Mutational analysis of a nanobody designed against an HPr domain-containing protein

A loop serine, set between a lysine and a pair of helical leucines, marks the site examined here. The target is an HPr domain-containing protein from Eubacteriales, and the sequence shown may be a single domain of it. The binder is a 119-residue nanobody (VHH). All structures are modeled, and every statement about binding is a prediction drawn from them, not a measurement.

Target sequence: MKTVTIKFGSVDNATSFVKAIEDFESHFDLIYGQYVVDAKSLLGVMTMDIRNKVDLRIMERENEMPTIMKAISPYIAA

Starting design: EVQLVESGGGVVQPGRSLRLSCAASGFTISEYQMSWVRQAPGKGLEWIGDIYKDGSIYYNPSLKSLVTISRDDSTNTLYLQMNSLRAEDTAIYYCAKQDRGNWGGGLLWGKGTLVTVSS

Folding the sequences together gives this model.
Amino acid sequence: MKTVTIKFGSVDNATSFVKAIEDFESHFDLIYGQYVVDAKSLLGVMTMDIRNKVDLRIMERENEMPTIMKAISPYIAA
Amino acid sequence: EVQLVESGGGVVQPGRSLRLSCAASGFTISEYQMSWVRQAPGKGLEWIGDIYKDGSIYYNPSLKSLVTISRDDSTNTLYLQMNSLRAEDTAIYYCAKQDRGNWGGGLLWGKGTLVTVSS
């Protein structure tokens, strides 16, 4: 299990993020404080304030972590 | 012609149960990821849960013990069962269809159904 801080900044980036991860076998949570949503749920992601940095919790399956990190790299917060 | 219509809302007393329906027309709900969300008065949207095409269901952990999502493919209807309702569950409840692709609408919403929990 790995946690990475990410930021969307726009609705378009949030949509692109969901599309980038939706086909992985791994499961993803977005976390802000005590609020947790399924990161593969576009509607769930849209309930978050896209201006905030949020934590992405990755529950890896099928040794996907290298491919996941490549796919999410545009969204990693500096 | 694609449409989602939520129903089953109303005024209920605290501690009671309520089942909401989301009737879909123009598409087959088992072919898409479907979601429930809600919006309490004066608050932002809160995600309730999703059902995936393969029938897998994921819930908001804070609501997981109170709600159950189900899908009836023979009637093309999504359900949200809510138990032990509290005043804070007062909200407009929406279902949504998640659509893939690069077009501008990745999400289709219903009009919502109002649930008021009041003693």

Numbering is sequential along each chain and follows no antibody scheme. All mutations are in the binder, and each trial is compared with the baseline, the best design up to that point. The first baseline is the starting design, which cannot be placed on the target with confidence.

Trial 1 tests Q33H/G101T/G106T, and its predicted affinity comes out about even with the baseline. Neither the histidine in CDR1 nor the threonines that replace two CDR3 glycines make steady contact with the target. The starting design is kept.

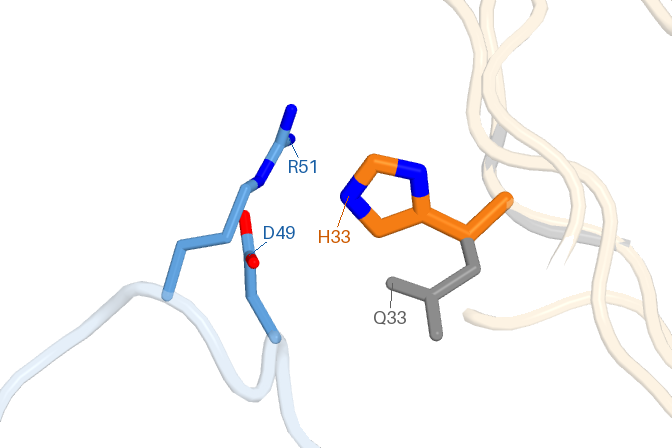
Q33H near target Asp49 and Arg51, with the old binder laid onto the new pose and the old side chain in gray, the new one in orange and target residues in blue. Dashes in these pictures mark polar contacts in a single prediction; a bond that most other predictions lack is treated as absent in the text.

As a result of Q33L/D50E in trial 2, predicted affinity is lost. The mutations make a CDR1 side chain hydrophobic and lengthen a CDR2 acid. Neither design has a reliable pose, so contacts cannot explain the decline, and the variant is dropped.

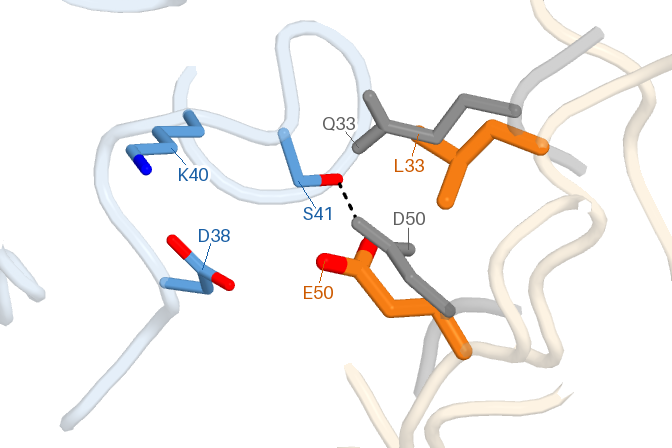
Q33L/D50E with target Asp38, Lys40 and Ser41.

With Y52K/Y58S in trial 3, the binder is predicted to grip the target less well. Two aromatic rings in CDR2 give way to a flexible cation and a small hydroxyl side chain. Placement is uncertain both before and after, leaving the cause unknown, and the baseline stands.

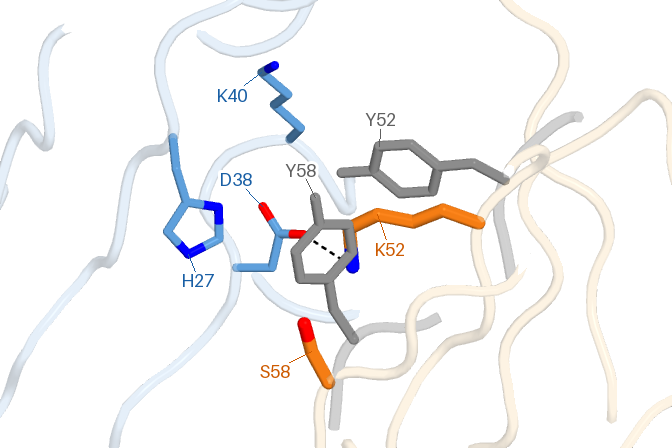
Y52K/Y58S with target His27, Asp38 and Lys40.

In trial 4, Q33L/R100H/G105I leaves the nanobody a stronger predicted binder. A defined pose now appears. Binder Leu33 in CDR1 rests against target Ser41, the loop serine. In CDR3, His100 hydrogen-bonds to target Glu22, and Ile105 lies among the target's helical residues Thr15, Val18, Lys19 and Leu42.

Isoleucine offers this largely nonpolar patch a branched hydrocarbon surface that glycine lacks, and histidine can donate a hydrogen bond to a carboxylate. Both plausibly help, although no mutation is isolated and Q33L was also part of the decline in trial 2. All three are carried forward as the new baseline.

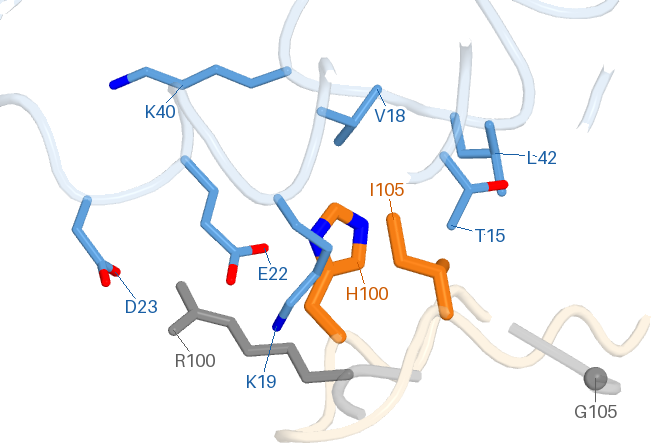
R100H/G105I with target Thr15, Val18, Lys19, Glu22 and Leu42.

Introducing D50L/Y58W/G104I in trial 5 sharply lowers predicted affinity. In the baseline's CDR2, Asp50 hydrogen-bonds to target Ser41 while sitting near the like charge of target Asp38, and Tyr58 leans on target His27. Gly104 in CDR3 only grazes target Lys19. The variant has no dependable pose and is discarded. Leucine would relieve the charge repulsion, but the lost hydrogen bond or the added bulk at the other two positions may outweigh that relief.

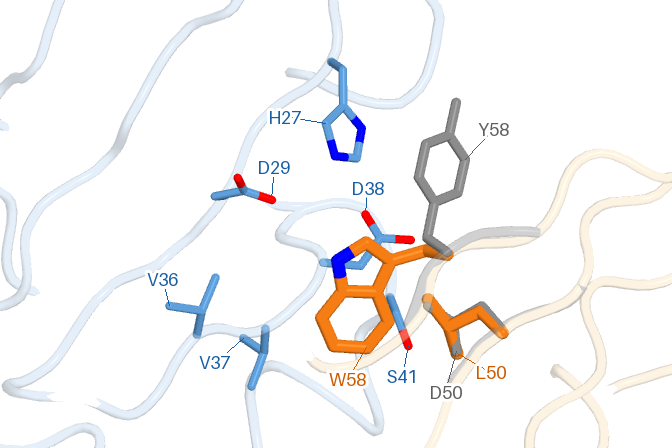
D50L/Y58W laid onto the baseline pose, with target His27, Asp38 and Ser41.

The Y58A/G101W/I105W variant of trial 6 is predicted to bind far less tightly than the baseline. Alanine removes the ring that met target His27. Tryptophans replace binder Gly101, whose backbone hydrogen-bonds to target Lys19, and binder Ile105, which covers the helical patch. Two indole rings may be more than this stretch of CDR3 can accommodate, but the variant cannot be placed reliably enough to tell. It is not kept.

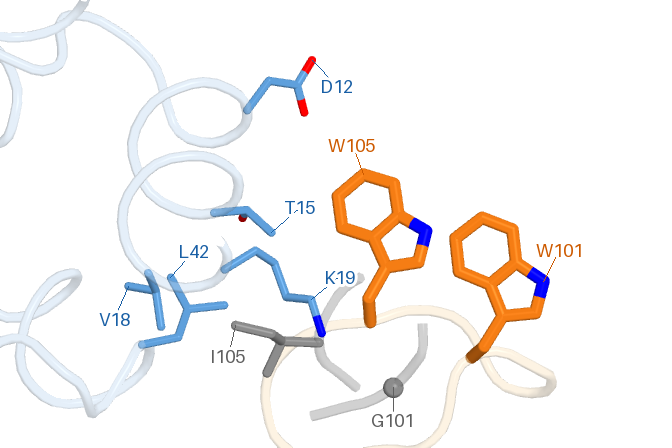
G101W/I105W laid onto the baseline pose, with target Thr15, Val18, Lys19 and Leu42.

The computed affinity of Q98W/N102Q/I105W, in trial 7, comes out far behind the baseline. All three positions lie in CDR3. Binder Gln98 sits against target Ser41 and Leu43, and hydrogen-bonds to that serine and to the backbone of target Leu42 and Leu43. Binder Asn102 merely brushes target Lys19. The defined pose disappears, perhaps because tryptophan cannot reproduce the glutamine's hydrogen bonds. I105W is also suspect, being shared with trial 6, and the baseline is unchanged.

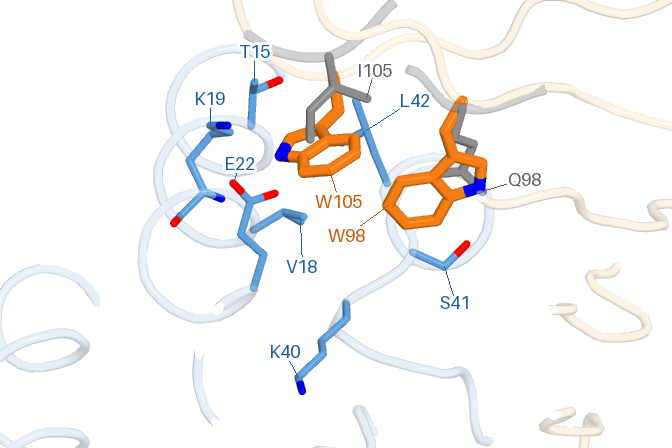
Q98W/I105W laid onto the baseline pose, with target Thr15, Val18, Lys19, Ser41 and Leu42.

As a result of L33V/I105V/L107Y in trial 8, much predicted affinity is lost. The valines shorten the side chains that reach target Ser41 and the helical patch. Tyrosine puts a larger, partly polar ring in CDR3 where binder Leu107 meets target Leu42 and Leu43. No clear pose remains, and the mutations are dropped. Taken together, they suggest that these contacts depend on size and shape as well as hydrophobicity.

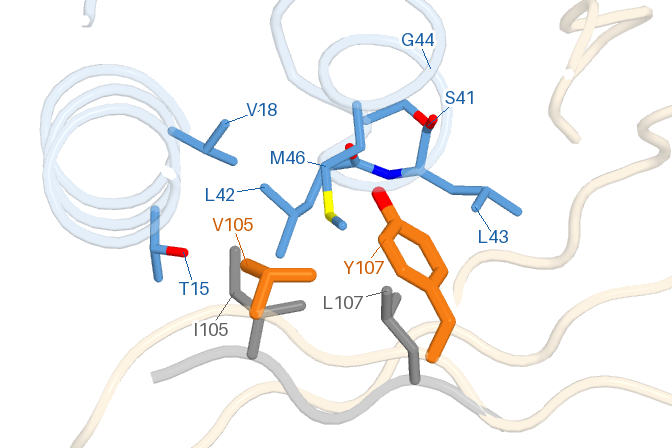
I105V/L107Y laid onto the baseline pose, with target Thr15, Val18, Leu42 and Leu43.

With Y52R/G104L in trial 9, the binder's modeled grip is far weaker. Baseline Tyr52 in CDR2 lies against target Asp38 and hydrogen-bonds to it. Arginine is a chemically reasonable partner for that acid, but the variant's placement is too uncertain to show any pairing. As in trial 5, a bulky residue replaces binder Gly104, so CDR3 may need the small size or backbone freedom of glycine there. Neither trial isolates that change, and the baseline is retained.

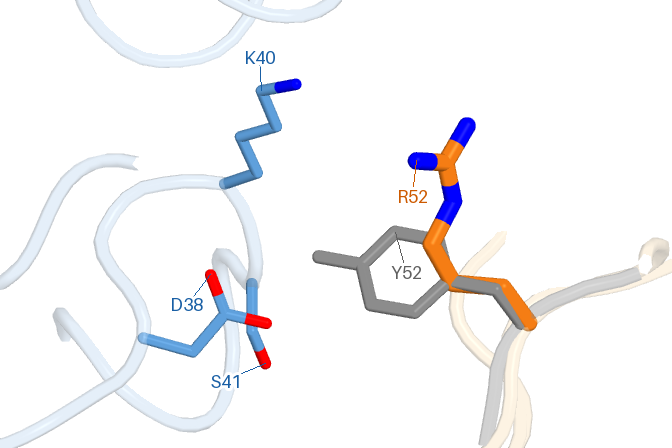
Y52R laid onto the baseline pose, with target Asp38, Lys40 and Ser41.

In trial 10, Q98L/H100V leaves the nanobody a much weaker predicted binder. Both mutations exchange a polar CDR3 side chain for hydrocarbon. Leucine cannot make the glutamine's hydrogen bonds around target Ser41, and valine cannot make the histidine's bond to target Glu22. Either loss could explain why the variant no longer settles on the target, and it is set aside.

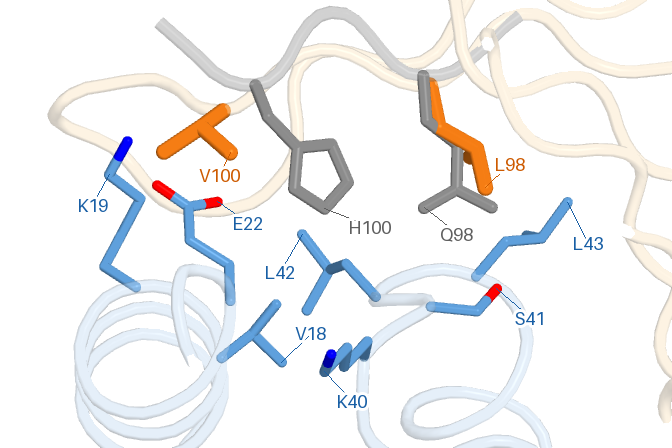
Q98L/H100V laid onto the baseline pose, with target Glu22, Ser41, Leu42 and Leu43.

Introducing Q98Y/G101Y in trial 11 greatly lowers expected affinity. Aromatic residues replace the binder glutamine that engages target Ser41 and the binder glycine that bonds to target Lys19, and the pose becomes indeterminate. Tyrosine can form hydrogen bonds, but its hydroxyl sits at the end of a rigid ring and probably cannot take the amide's place. Losing the glycine may also distort CDR3. Neither mutation is kept.

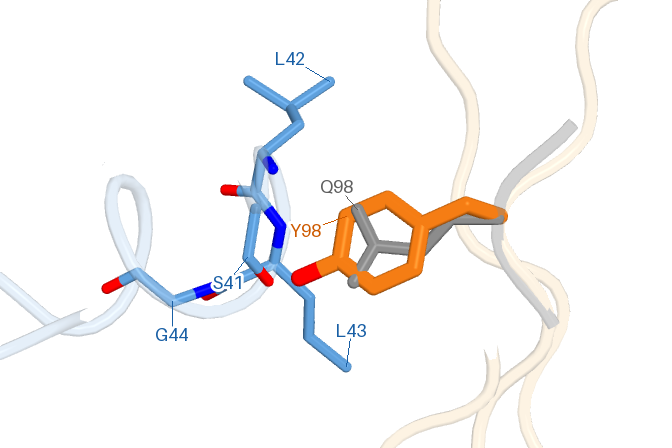
Q98Y laid onto the baseline pose, with target Ser41, Leu42, Leu43 and Gly44.

The predicted affinity of Q98E/L107I, in trial 12, comes out ahead of the baseline. Binder Glu98 keeps the hydrogen bonds to target Ser41 and the backbone of target Leu42 and Leu43. It still lies against the serine, while its other packing contact shifts from Leu43 to Leu42. Binder Ile107 touches both target leucines, as Leu107 did. Elsewhere, binder Asp50 loses its hydrogen bond to target Ser41.

Glutamate has nearly the shape of glutamine, and a carboxylate is well suited to the backbone NH groups typically exposed at the start of a helix. This could explain why it fares differently from tryptophan, leucine and tyrosine, although L107I may contribute to the gain. Both mutations enter the baseline.

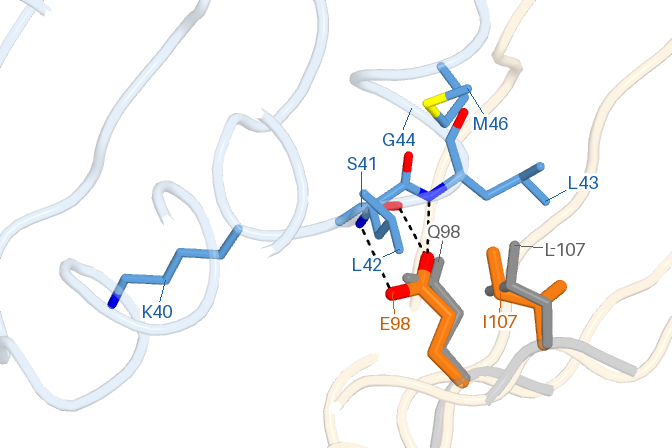
Q98E/L107I with target Ser41, Leu42 and Leu43.

As a result of Y52R/I57T in trial 13, predicted affinity is gained. Where binder Tyr52 made a hydrogen bond to target Asp38, Arg52 makes a salt bridge. It no longer packs against that acid but, like the tyrosine, lies along target Lys40, which now brings two positive charges close together. Binder position 57, also in CDR2, has no lasting target contact as either isoleucine or threonine.

The salt bridge plausibly outweighs the repulsion, though an indirect effect of I57T cannot be excluded. Y52R was also present in trial 9, so that large loss probably reflects G104L or the different surrounding sequence. Y52R/I57T is carried forward.

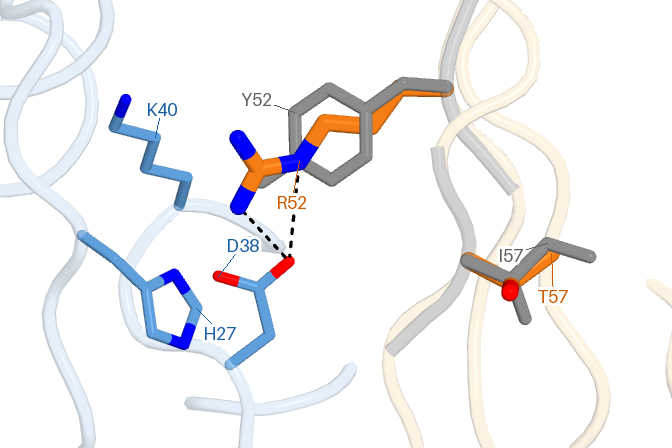
Y52R/I57T with target His27, Asp38 and Lys40.

With T28S/D54S/S56N in trial 14, the binder is expected to grip the target about as well as before. Position 28 in CDR1 and positions 54 and 56 in CDR2 make no persistent target contact in either design, which is consistent with their tolerating these polar exchanges. The baseline stays as it is.

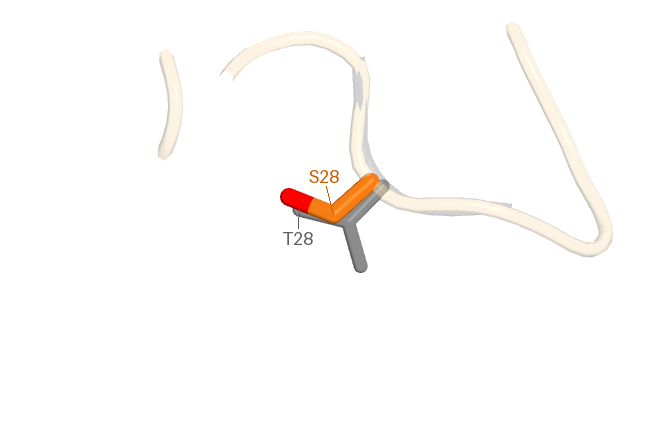
T28S, with no target residue close enough to be drawn.

In trial 15, Y58R/H100K leaves the nanobody a far weaker predicted binder. Flexible cations replace the ring that rests on target His27 and the ring that hydrogen-bonds to target Glu22, and no reliable pose results. Lysine could in principle pair with the glutamate, but any such benefit fails to rescue this combination. Every replacement of binder Tyr58 has accompanied a loss, which suggests a preference for tyrosine, though none was tested alone. The variant is dropped.

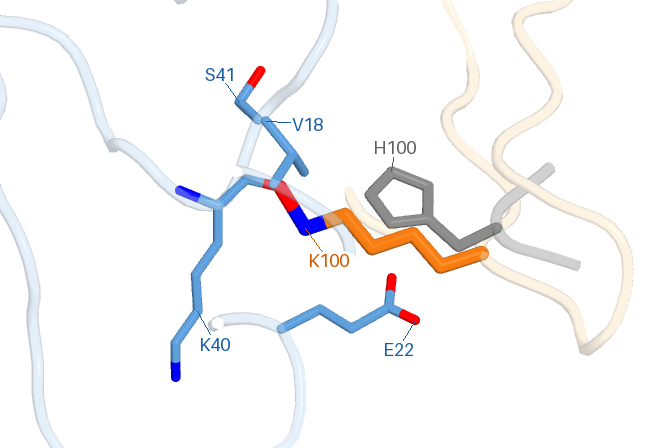
H100K with target Val18, Glu22, Lys40 and Ser41.

Introducing S35Y/R52N in trial 16 steeply lowers computed affinity. Binder Ser35 in CDR1 makes only glancing contact with target Leu43, and a tyrosine may not fit there. Asparagine at binder position 52 is short and neutral, so it cannot keep the salt bridge to target Asp38. The variant's placement is unresolved, the two effects cannot be separated, and neither mutation is adopted.

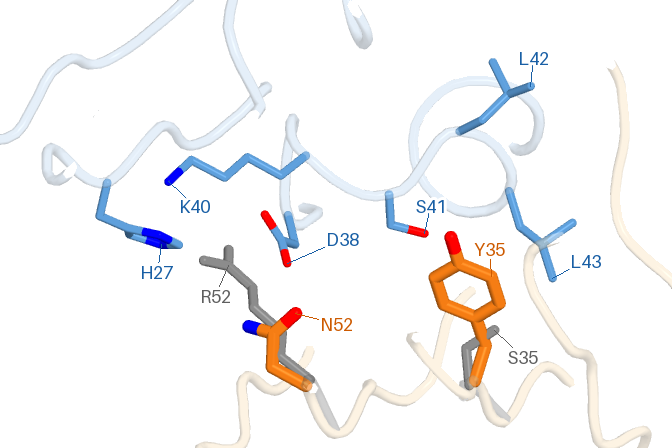
S35Y/R52N laid onto the baseline pose, with target Asp38, Lys40 and Leu43.

The best design overall is that of trial 13, which carries Q33L/Y52R/I57T/Q98E/R100H/G105I/L107I. It is predicted to bind far better than the starting design, and its interface is modeled with moderate confidence.

Final design: EVQLVESGGGVVQPGRSLRLSCAASGFTISEYLMSWVRQAPGKGLEWIGDIRKDGSTYYNPSLKSLVTISRDDSTNTLYLQMNSLRAEDTAIYYCAKEDHGNWGIGILWGKGTLVTVSS

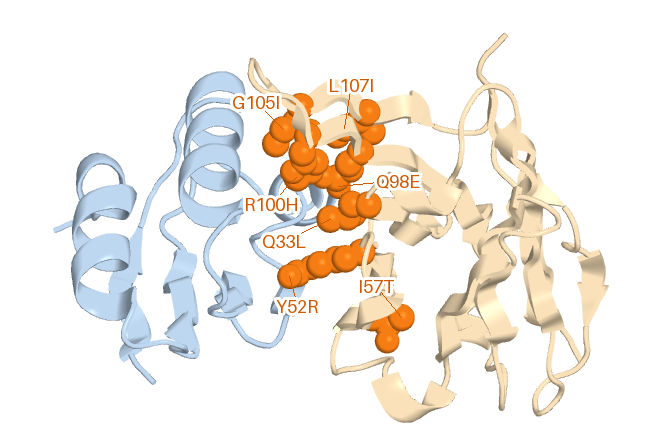
The final complex, with the target in pale blue, the binder in pale orange and the side chains that differ from the start as orange spheres.

The predictions favor a binder that combines a polar anchor with closely fitted hydrophobic side chains. The anchor is binder position 98, glutamate in the best design, which hydrogen-bonds to target Ser41 and the backbone of target Leu42 and Leu43. Beside it, binder Leu33 meets the serine, Ile107 covers both leucines, and Ile105 fills the patch formed by target Thr15, Val18, Lys19 and Leu42. The target's acids take complementary partners, with binder Arg52 at Asp38 and binder His100 at Glu22, while binder Tyr58 supplies a ring for target His27.

Framework positions also take part, although none was varied. Binder Val37 and Trp109 contact target Leu43, and binder Pro61 contacts target Val36. Binder Trp47 lies across target Val37, Asp38, Gly44 and Thr47 and makes a backbone hydrogen bond to target Tyr35.

The predictions disfavor aromatic or purely hydrocarbon residues at binder position 98, bulk in place of Ser35, Gly101 or Gly104, a larger or smaller residue at 105, and the loss of Tyr58 or His100. Binder Asp50 remains near the like charge of target Asp38, yet neither variant that replaced it improved. Because every mutation was tested alongside others, each of these preferences is an inference from combinations.